Designing a small helical binder for a DUF2087 protein

The site on this DUF2087 domain-containing protein from Clavibacter nebraskensis poses a mixed chemical problem. Greasy side chains on a helix and a strand lie among acidic and basic residues and loops with exposed backbone. A binder has to cover the nonpolar surface while finding partners for the polar groups around it.

The target sequence is: MEADGTASATDDVFRAILAQQPATPRAQGVERFLRDGRIAQWPAGPADLDALLRHVVTQVLEPDEVLDEKALTERLLRLTDDHALLRRHLVDAGLVLRTRSGSEYARAATEPA

The starting binder, 66 residues long, is: SERDRRELRELIERLEPLRDERGRKLYRIARVLADADISGRRPAWNLRALQRAFEVYKAAVAAANQ

Predicted structure:
Amino acid sequence: MEADGTASATDDVFRAILAQQPATPRAQGVERFLRDGRIAQWPAGPADLDALLRHVVTQVLEPDEVLDEKALTERLLRLTDDHALLRRHLVDAGLVLRTRSGSEYARAATEPA
Amino acid sequence: SERDRRELRELIERLEPLRDERGRKLYRIARVLADADISGRRPAWNLRALQRAFEVYKAAVAAANQ
């Protein structure tokens, strides 16, 4: 980030508006599904899965990014060997938006409480 | 809703001619939102966030032109 502060503040506001406070609180229990930043075990319950997916989306997509499927796949592979399952979960949870063709993916904005 | 679709189309039209990096990013996000799959998970929240980001973008451009 530029040291003058003005450009950095503008980018931060832009990203914050798009992200809309995505805080899953650093929720107790999500870490038990992770090993060295990778998914070691998939949660069985829907609440735990949602918490894991909310953590994951912040690791793979900035709020202002649009990626093609290849680029998203490269990021998902940092977290799991089964990138197709993770991608499907993120889209099904409404955390990632995709075009009907699957050509582009974006991070969904989350509503503040 | 039909109103949300109209507003999104209008926003896309206003974003389309932009050529700078931030304008292009907003346009791409708007296009993804408009073409999101048929699961119907396009809450109005995504559109409102995008509209607010566009207002910030316009203010930044206006400031830069002083």
């Amino acid at each position: 980030m530029e040291a003058d502060g003005t450009a950095s503040a503008t980018d931060d506001v832009f990203r914050a508006i798009l992200a809309q406070q995505p805080a899953t609180p650093r929720a107790q229990g999500v870490e038990r599904f992770l090993r060295d930043g990778r998914i070691a075990q998939w949660p069985a319950g829907p609440a735990d899965l949602d918490a894991l997916l909310r953590h994951v989306v912040t690791q793979v997509l900035e709020p202002d990014e649009v990626l093609d499927e290849k680029a998203l796949t490269e990021r998902l592979l940092r977290l799991t060997d089964d990138h197709a399952l993770l991608r499907r979960h993120l889209v099904d949870a409404g955390l990632v938006l995709r075009t009907r063709s699957g050509s582009e993916y974006a991070r969904a904005a989350t509503e503040p409480a | 809703s039909e109103r949300d679709r109209r507003e999104l189309r209008e926003l896309i039209e206003r974003l389309e001619p932009l050529r700078d990096e931030r304008g292009r990013k907003l346009y791409r996000i708007a296009r993804v939102l408009a073409d999101a799959d048929i699961s119907g998970r396009r809450p109005a929240w995504n559109l409102r966030a995008l509209q607010r980001a566009f207002e910030v973008y316009k203010a930044a451009v206006a400031a830069a032109n002083q």

The binder's second helix runs from the target's F14 past V66 and L97 to R100. Its third helix meets the target's I17, L18, Q20 and the tail around A109. All structures and binding changes here are computed predictions, and none is measured. Each design modifies the best one so far, called the parent sequence.

Is the R48K design predicted to bind more tightly or more loosely than the parent sequence? Neither; it comes out about the same. Both arginine and lysine at this third-helix position lack a steady target contact, and the charge is unchanged. The binder's W45 loses touch with the target's P112 at no apparent cost, and the parent sequence stays.

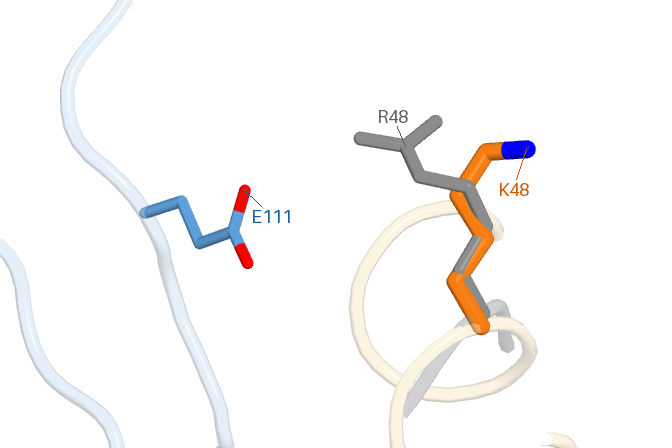
R48K near the target's E111, with the old side chain gray, the new one orange and target residues blue. Dashes in these pictures mark polar contacts in a single prediction; the text goes by what most predictions agree on, which may be fewer bonds.

Could L33Y weaken the interaction? Yes, the predicted loss is large. The leucine, in the second helix, rests against the target's L97, whereas with tyrosine the binder has no reliably predicted placement. A larger ring with a polar tip may not fit this nonpolar contact.

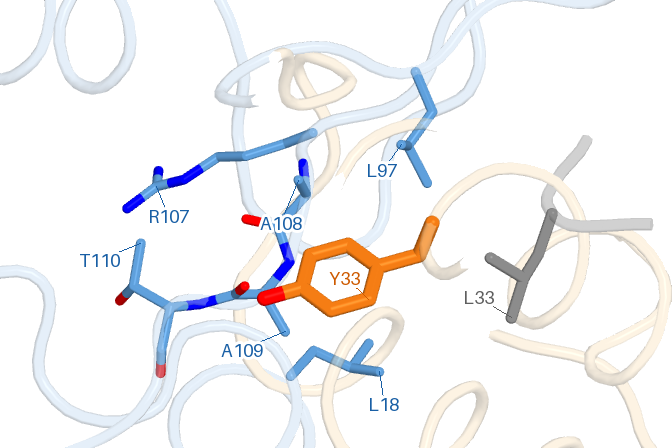
L33Y laid onto the parent's pose, near the target's L18, L97 and R107 through T110.

Would N46Y make predicted binding worse or better? Worse. The third-helix asparagine touches the target's A108 and A109 and hydrogen bonds to the backbone of A109. Tyrosine adds contact with the target's L97 and R107 and bonds to the R107 backbone instead, while the binder's W45 slips off the target's P112. The shorter side chain's bond may hold the tail in a more favorable position.

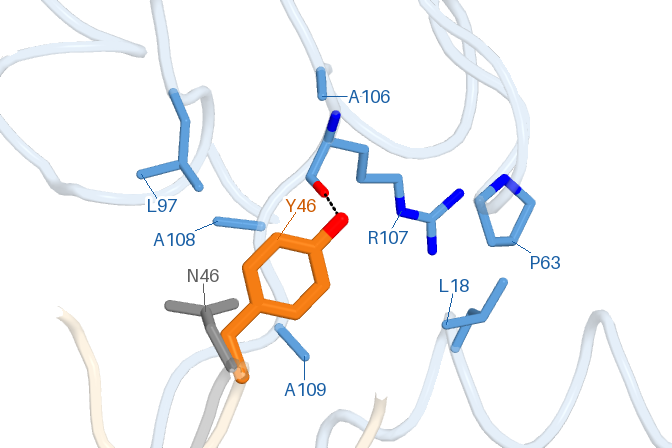
N46Y with the target's L97 and A106 through A109.

How would binding shift with D35M? It is predicted to weaken sharply. At the end of the second helix, aspartate lies against the target's T99 and engages R100 through a salt bridge and a bond to its backbone. Methionine leaves the docking uncertain, perhaps because a greasy chain suits this polar spot poorly.

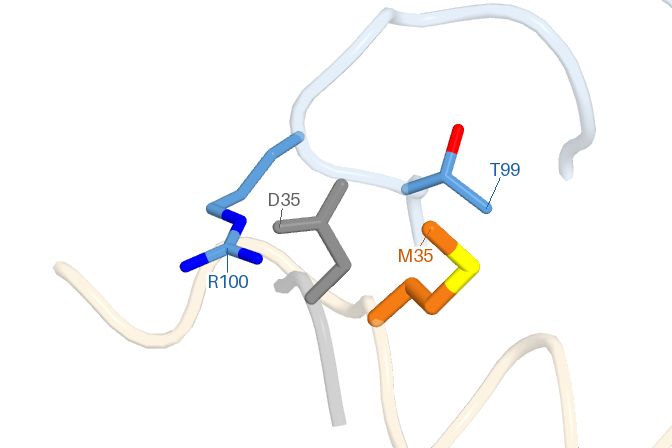
D35M beside the target's T99 and R100.

Does D35P sacrifice binding strength? Yes, heavily, in the prediction, and again no dependable complex emerges. Proline removes the acid that faces the target's R100. It also lacks a backbone NH and can distort a helix, so either change could contribute.

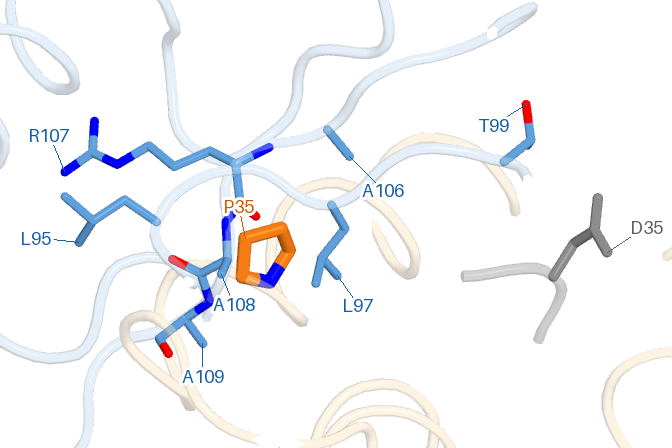
D35P laid onto the parent's pose, near the target's L97, T99 and A106 through A109.

Is R22I expected to give a tighter or a looser binder? A much looser one. Early in the second helix, arginine pairs with the target's D11 and lies against F14. With isoleucine the binder's position becomes too uncertain to show which change matters. The starting design remains the parent sequence.

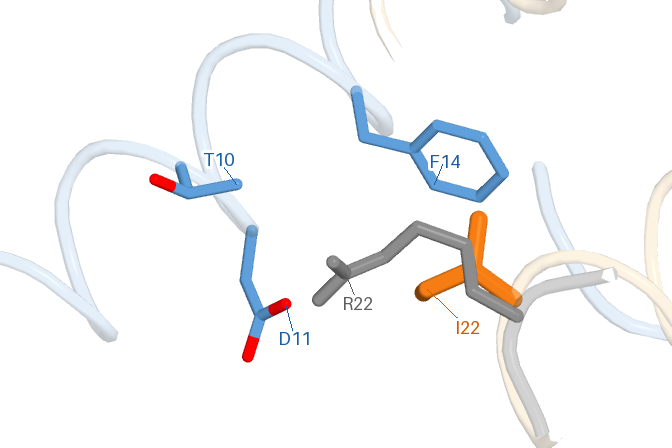
R22I laid onto the parent's pose, beside the target's T10, D11 and F14.

Could A36S weaken the interaction? Unlikely; it is predicted to strengthen it. In the loop after the second helix, alanine just grazes the target's R98, and serine grazes both L97 and R98. The binder's V32 also gains contact with the target's T99. A small polar residue may help the helix end settle against the strand, though the evidence is thin. A36S joins the parent sequence.

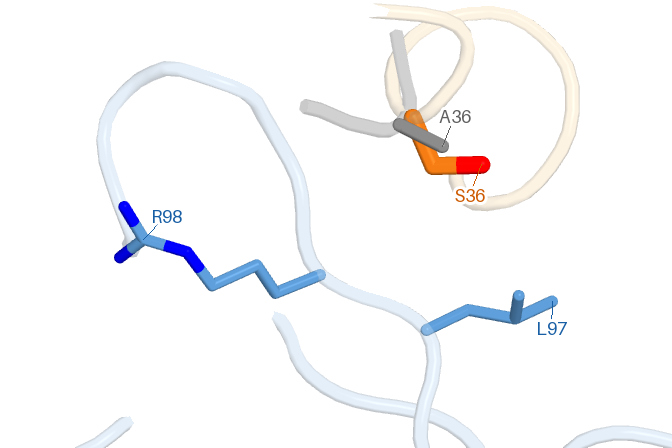
A36S next to the target's L97 and R98.

Would A63I make modelled binding worse or better? Neither. Late in the third helix, both side chains stay clear of the target. The binder's R42 gains a salt bridge to the target's E111, while its V32 and V56 lose the target's E104 and V13, respectively. The replacement is not kept.

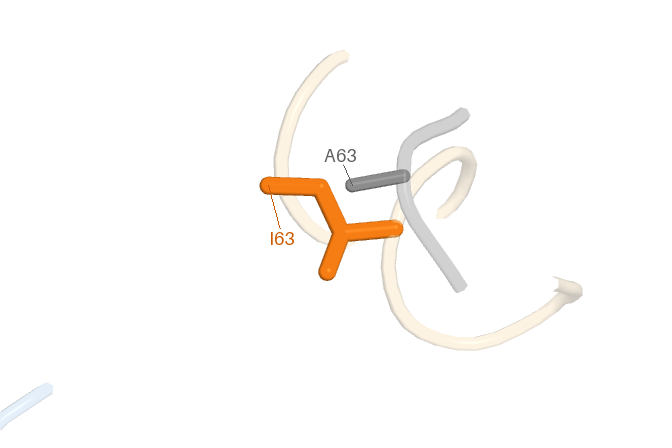
A63I, with no target residue close enough to draw.

How would binding shift with A49E/A64T? It is predicted to weaken. The binder's A49, in the third helix, sits lightly against the target's I17, L18 and A109, whereas glutamate contacts only A109. Binder position 64 has no steady contact with either side chain. A long charged residue in a confined spot is the likelier cause, but the pair is not separated.

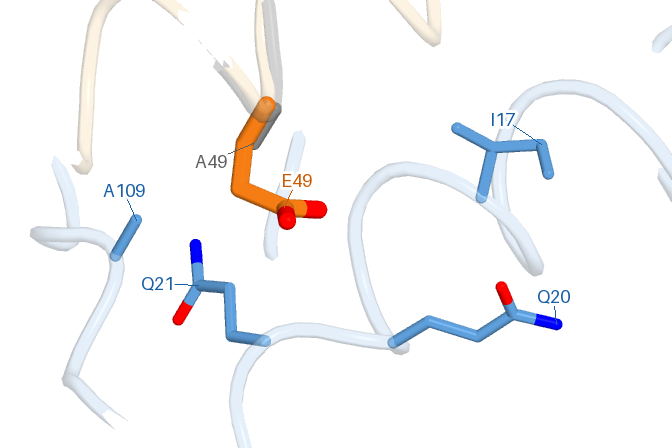
A49E among the target's I17, Q20, Q21 and A109.

Does W45Y/F54Y sacrifice binding strength? No, predicted strength improves. Both lie in the third helix. Tryptophan touches only the target's E111, whereas tyrosine reaches Q20, A109, T110 and E111, hydrogen bonding to Q20 and the T110 backbone. A slimmer polar ring plausibly ties these two target segments together. Position 54 makes no steady contact before or after, but its share of the gain is unknown. Both replacements are carried forward.

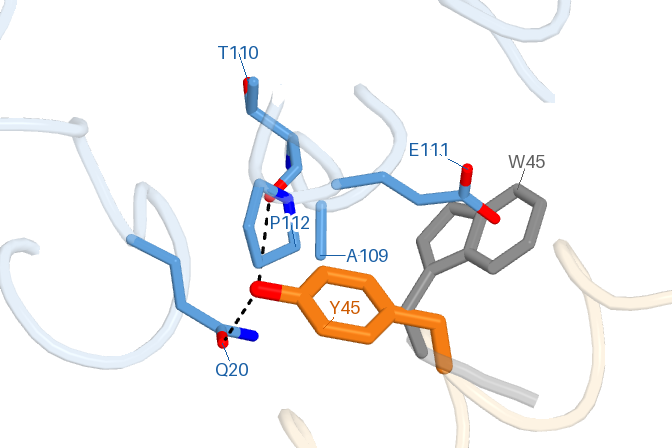
W45Y with the target's Q20 and A109 through P112.

Is the A49P design a tighter or a looser binder? Looser, by prediction. Alanine now touches the target's Q20, while proline meets A109 and T110 instead. Although the binder's L26 gains the target's L18, its Y45 loses the target's A109 and Q20, including the bond to Q20. Proline may bend the helix and displace the tyrosine one turn away.

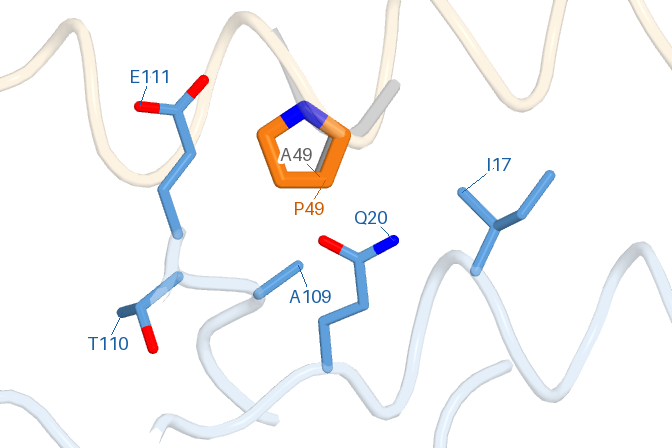
A49P near the target's I17, Q20 and A109 through E111.

Could P43F weaken the interaction? Unlikely; it brings a large predicted gain. Neither residue, near the start of the third helix, contacts the target steadily. Yet the binder's R41 now meets the target's E111, its R42 bonds to the backbone of the target's D92, and its N46 reaches the target's L97, while its V56 loses the target's V13. The benefit seems indirect, perhaps from a reshaped helix start or better packing within the binder. P43F enters the parent sequence.

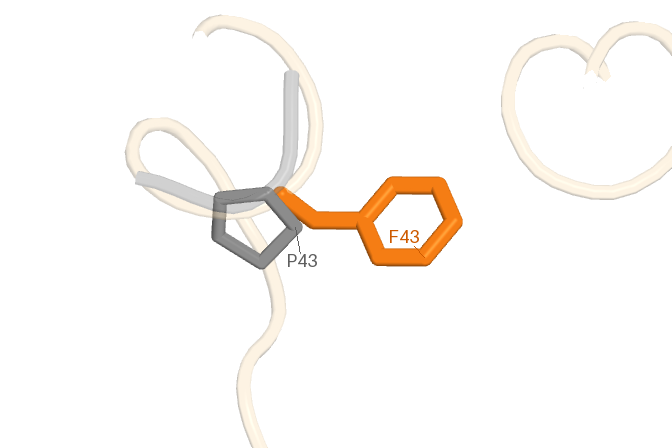
P43F, with no target residue near enough to draw.

Would K25N make predicted binding worse or better? It stays about level. The second-helix lysine forms a salt bridge with the target's D64 but also sits near the like-charged R15. Asparagine gives up both and bonds to the D64 backbone, which may be an even trade. The binder's R28 and V32 also lose the target's E104 and A106, respectively. The parent sequence is unchanged.

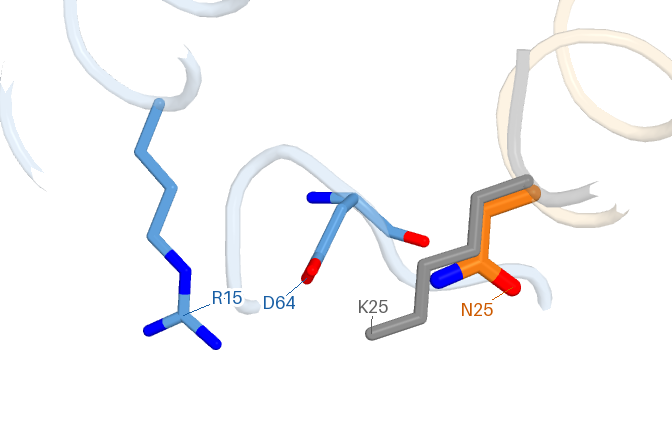
K25N with the target's R15 and D64.

How would binding shift with L26A/I29F? The prediction is that it weakens. In the second helix, alanine loses leucine's contact with the target's F14, and phenylalanine trades isoleucine's contacts with the target's L18 and D64 for L97 and A106. The binder's R22 also leaves the target's F14, and its Y45 loses a bond to the target's Q20. Redistributing bulk may unseat the helix, though neither replacement is isolated.

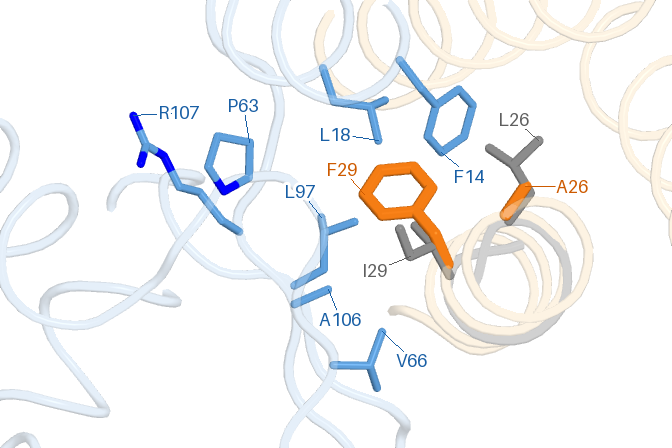
L26A/I29F among the target's F14, L18, V66, L97 and A106.

Does R28L/D35E sacrifice binding strength? No, predicted strength is roughly preserved. Leucine retains contact with the target's V66 but drops arginine's bond to that backbone and its salt bridge to E104. Glutamate keeps the target's T99 and a main-chain hydrogen bond with R100, but loses the R100 salt bridge and approaches the acidic E104. Neither bridge appears essential here. The pair is not adopted.

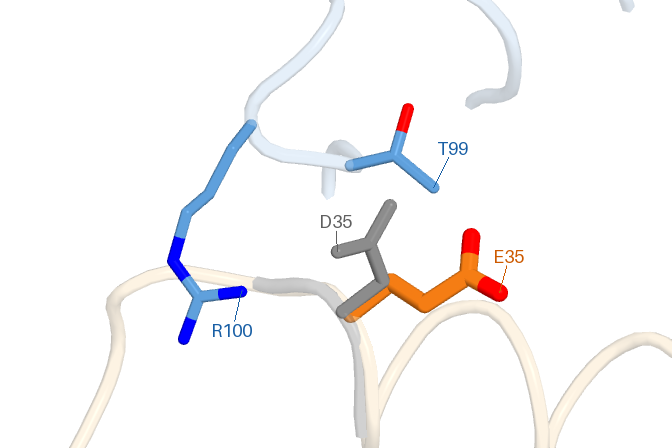
D35E beside the target's T99 and R100.

Is R22E predicted to bind more tightly or more loosely? Neither. Glutamate keeps the target's F14, loses T10 and the D11 salt bridge, and nears the like-charged D64. The binder's V56 regains the target's V13, while its Y45 loses a bond to the target's Q20. The D11 bridge looks dispensable in this parent sequence, which stays in place.

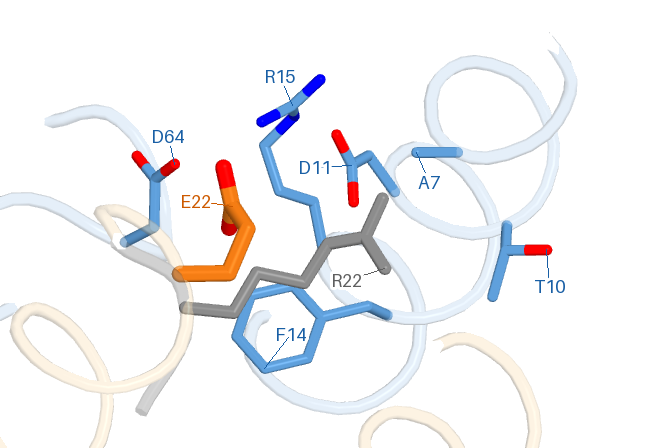
R22E near the target's T10, D11, F14, R15 and D64.

Could L26Q/D35E weaken the interaction? Unlikely; predicted binding stays similar, and the pair is not kept. Glutamine gives up leucine's contact with the target's F14, while glutamate again holds T99 and the R100 backbone without the salt bridge. The binder's V32 loses the target's A106. This tolerance hints that I29F drove the earlier paired loss, without proving it.

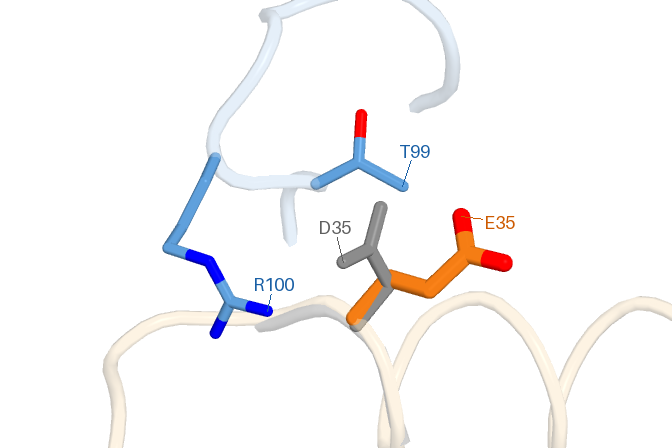
D35E with the target's T99 and R100.

Would R22P make predicted binding worse or better? Neither, so the parent sequence stands. Proline only brushes the target's D11 and F14. The binder's Y45 and A49 lose the target's Q20, and its V56 regains the target's V13. Since both proline and glutamate are tolerated, the earlier R22I result may reflect a more fragile starting design or something particular to isoleucine.

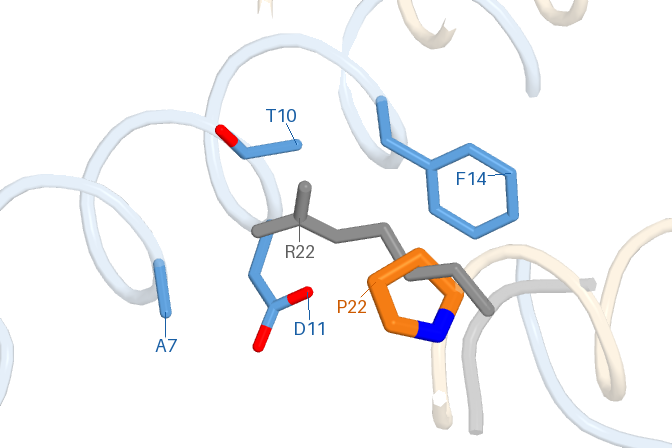
R22P beside the target's A7, T10, D11 and F14.

The best design carries A36S/P43F/W45Y/F54Y. It is predicted to bind far better than the start, with a confidently modelled interface.

Its sequence is: SERDRRELRELIERLEPLRDERGRKLYRIARVLADSDISGRRFAYNLRALQRAYEVYKAAVAAANQ

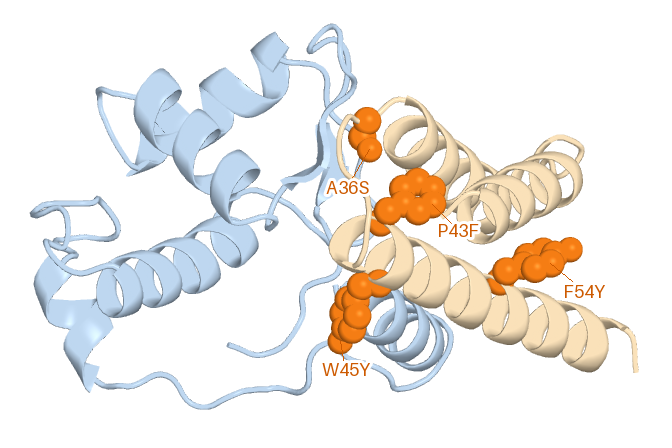
The final complex, with the target pale blue, the binder pale orange and the changed side chains as orange spheres.

For this target, the predictions favor aliphatic side chains along the binder's second helix: I29 against the target's L18, and V32 and L33 over the target's L97. They favor a small serine at binder position 36 and an acid at 35, where T99 contact and a main-chain bond to the target's R100 persist even without a salt bridge. On the third helix, they favor phenylalanine over proline at 43, tyrosine at 45 (tested only with F54Y) between the target's Q20 and tail, asparagine at 46 for the target's A109 backbone, and alanine at 49. The binder's A53 and V56 cover the target's F14, L18 and I17, but remain untested.

The predictions disfavor tyrosine at binder positions 33 and 46, methionine at 35, proline at 35 or 49, and probably phenylalanine at 29 and glutamate at 49. Isoleucine at 22 is also a risk. Otherwise the charged residues at 22, 25 and 28 look replaceable in the improved binder, where close fit and backbone hydrogen bonds seem to matter more than any single salt bridge.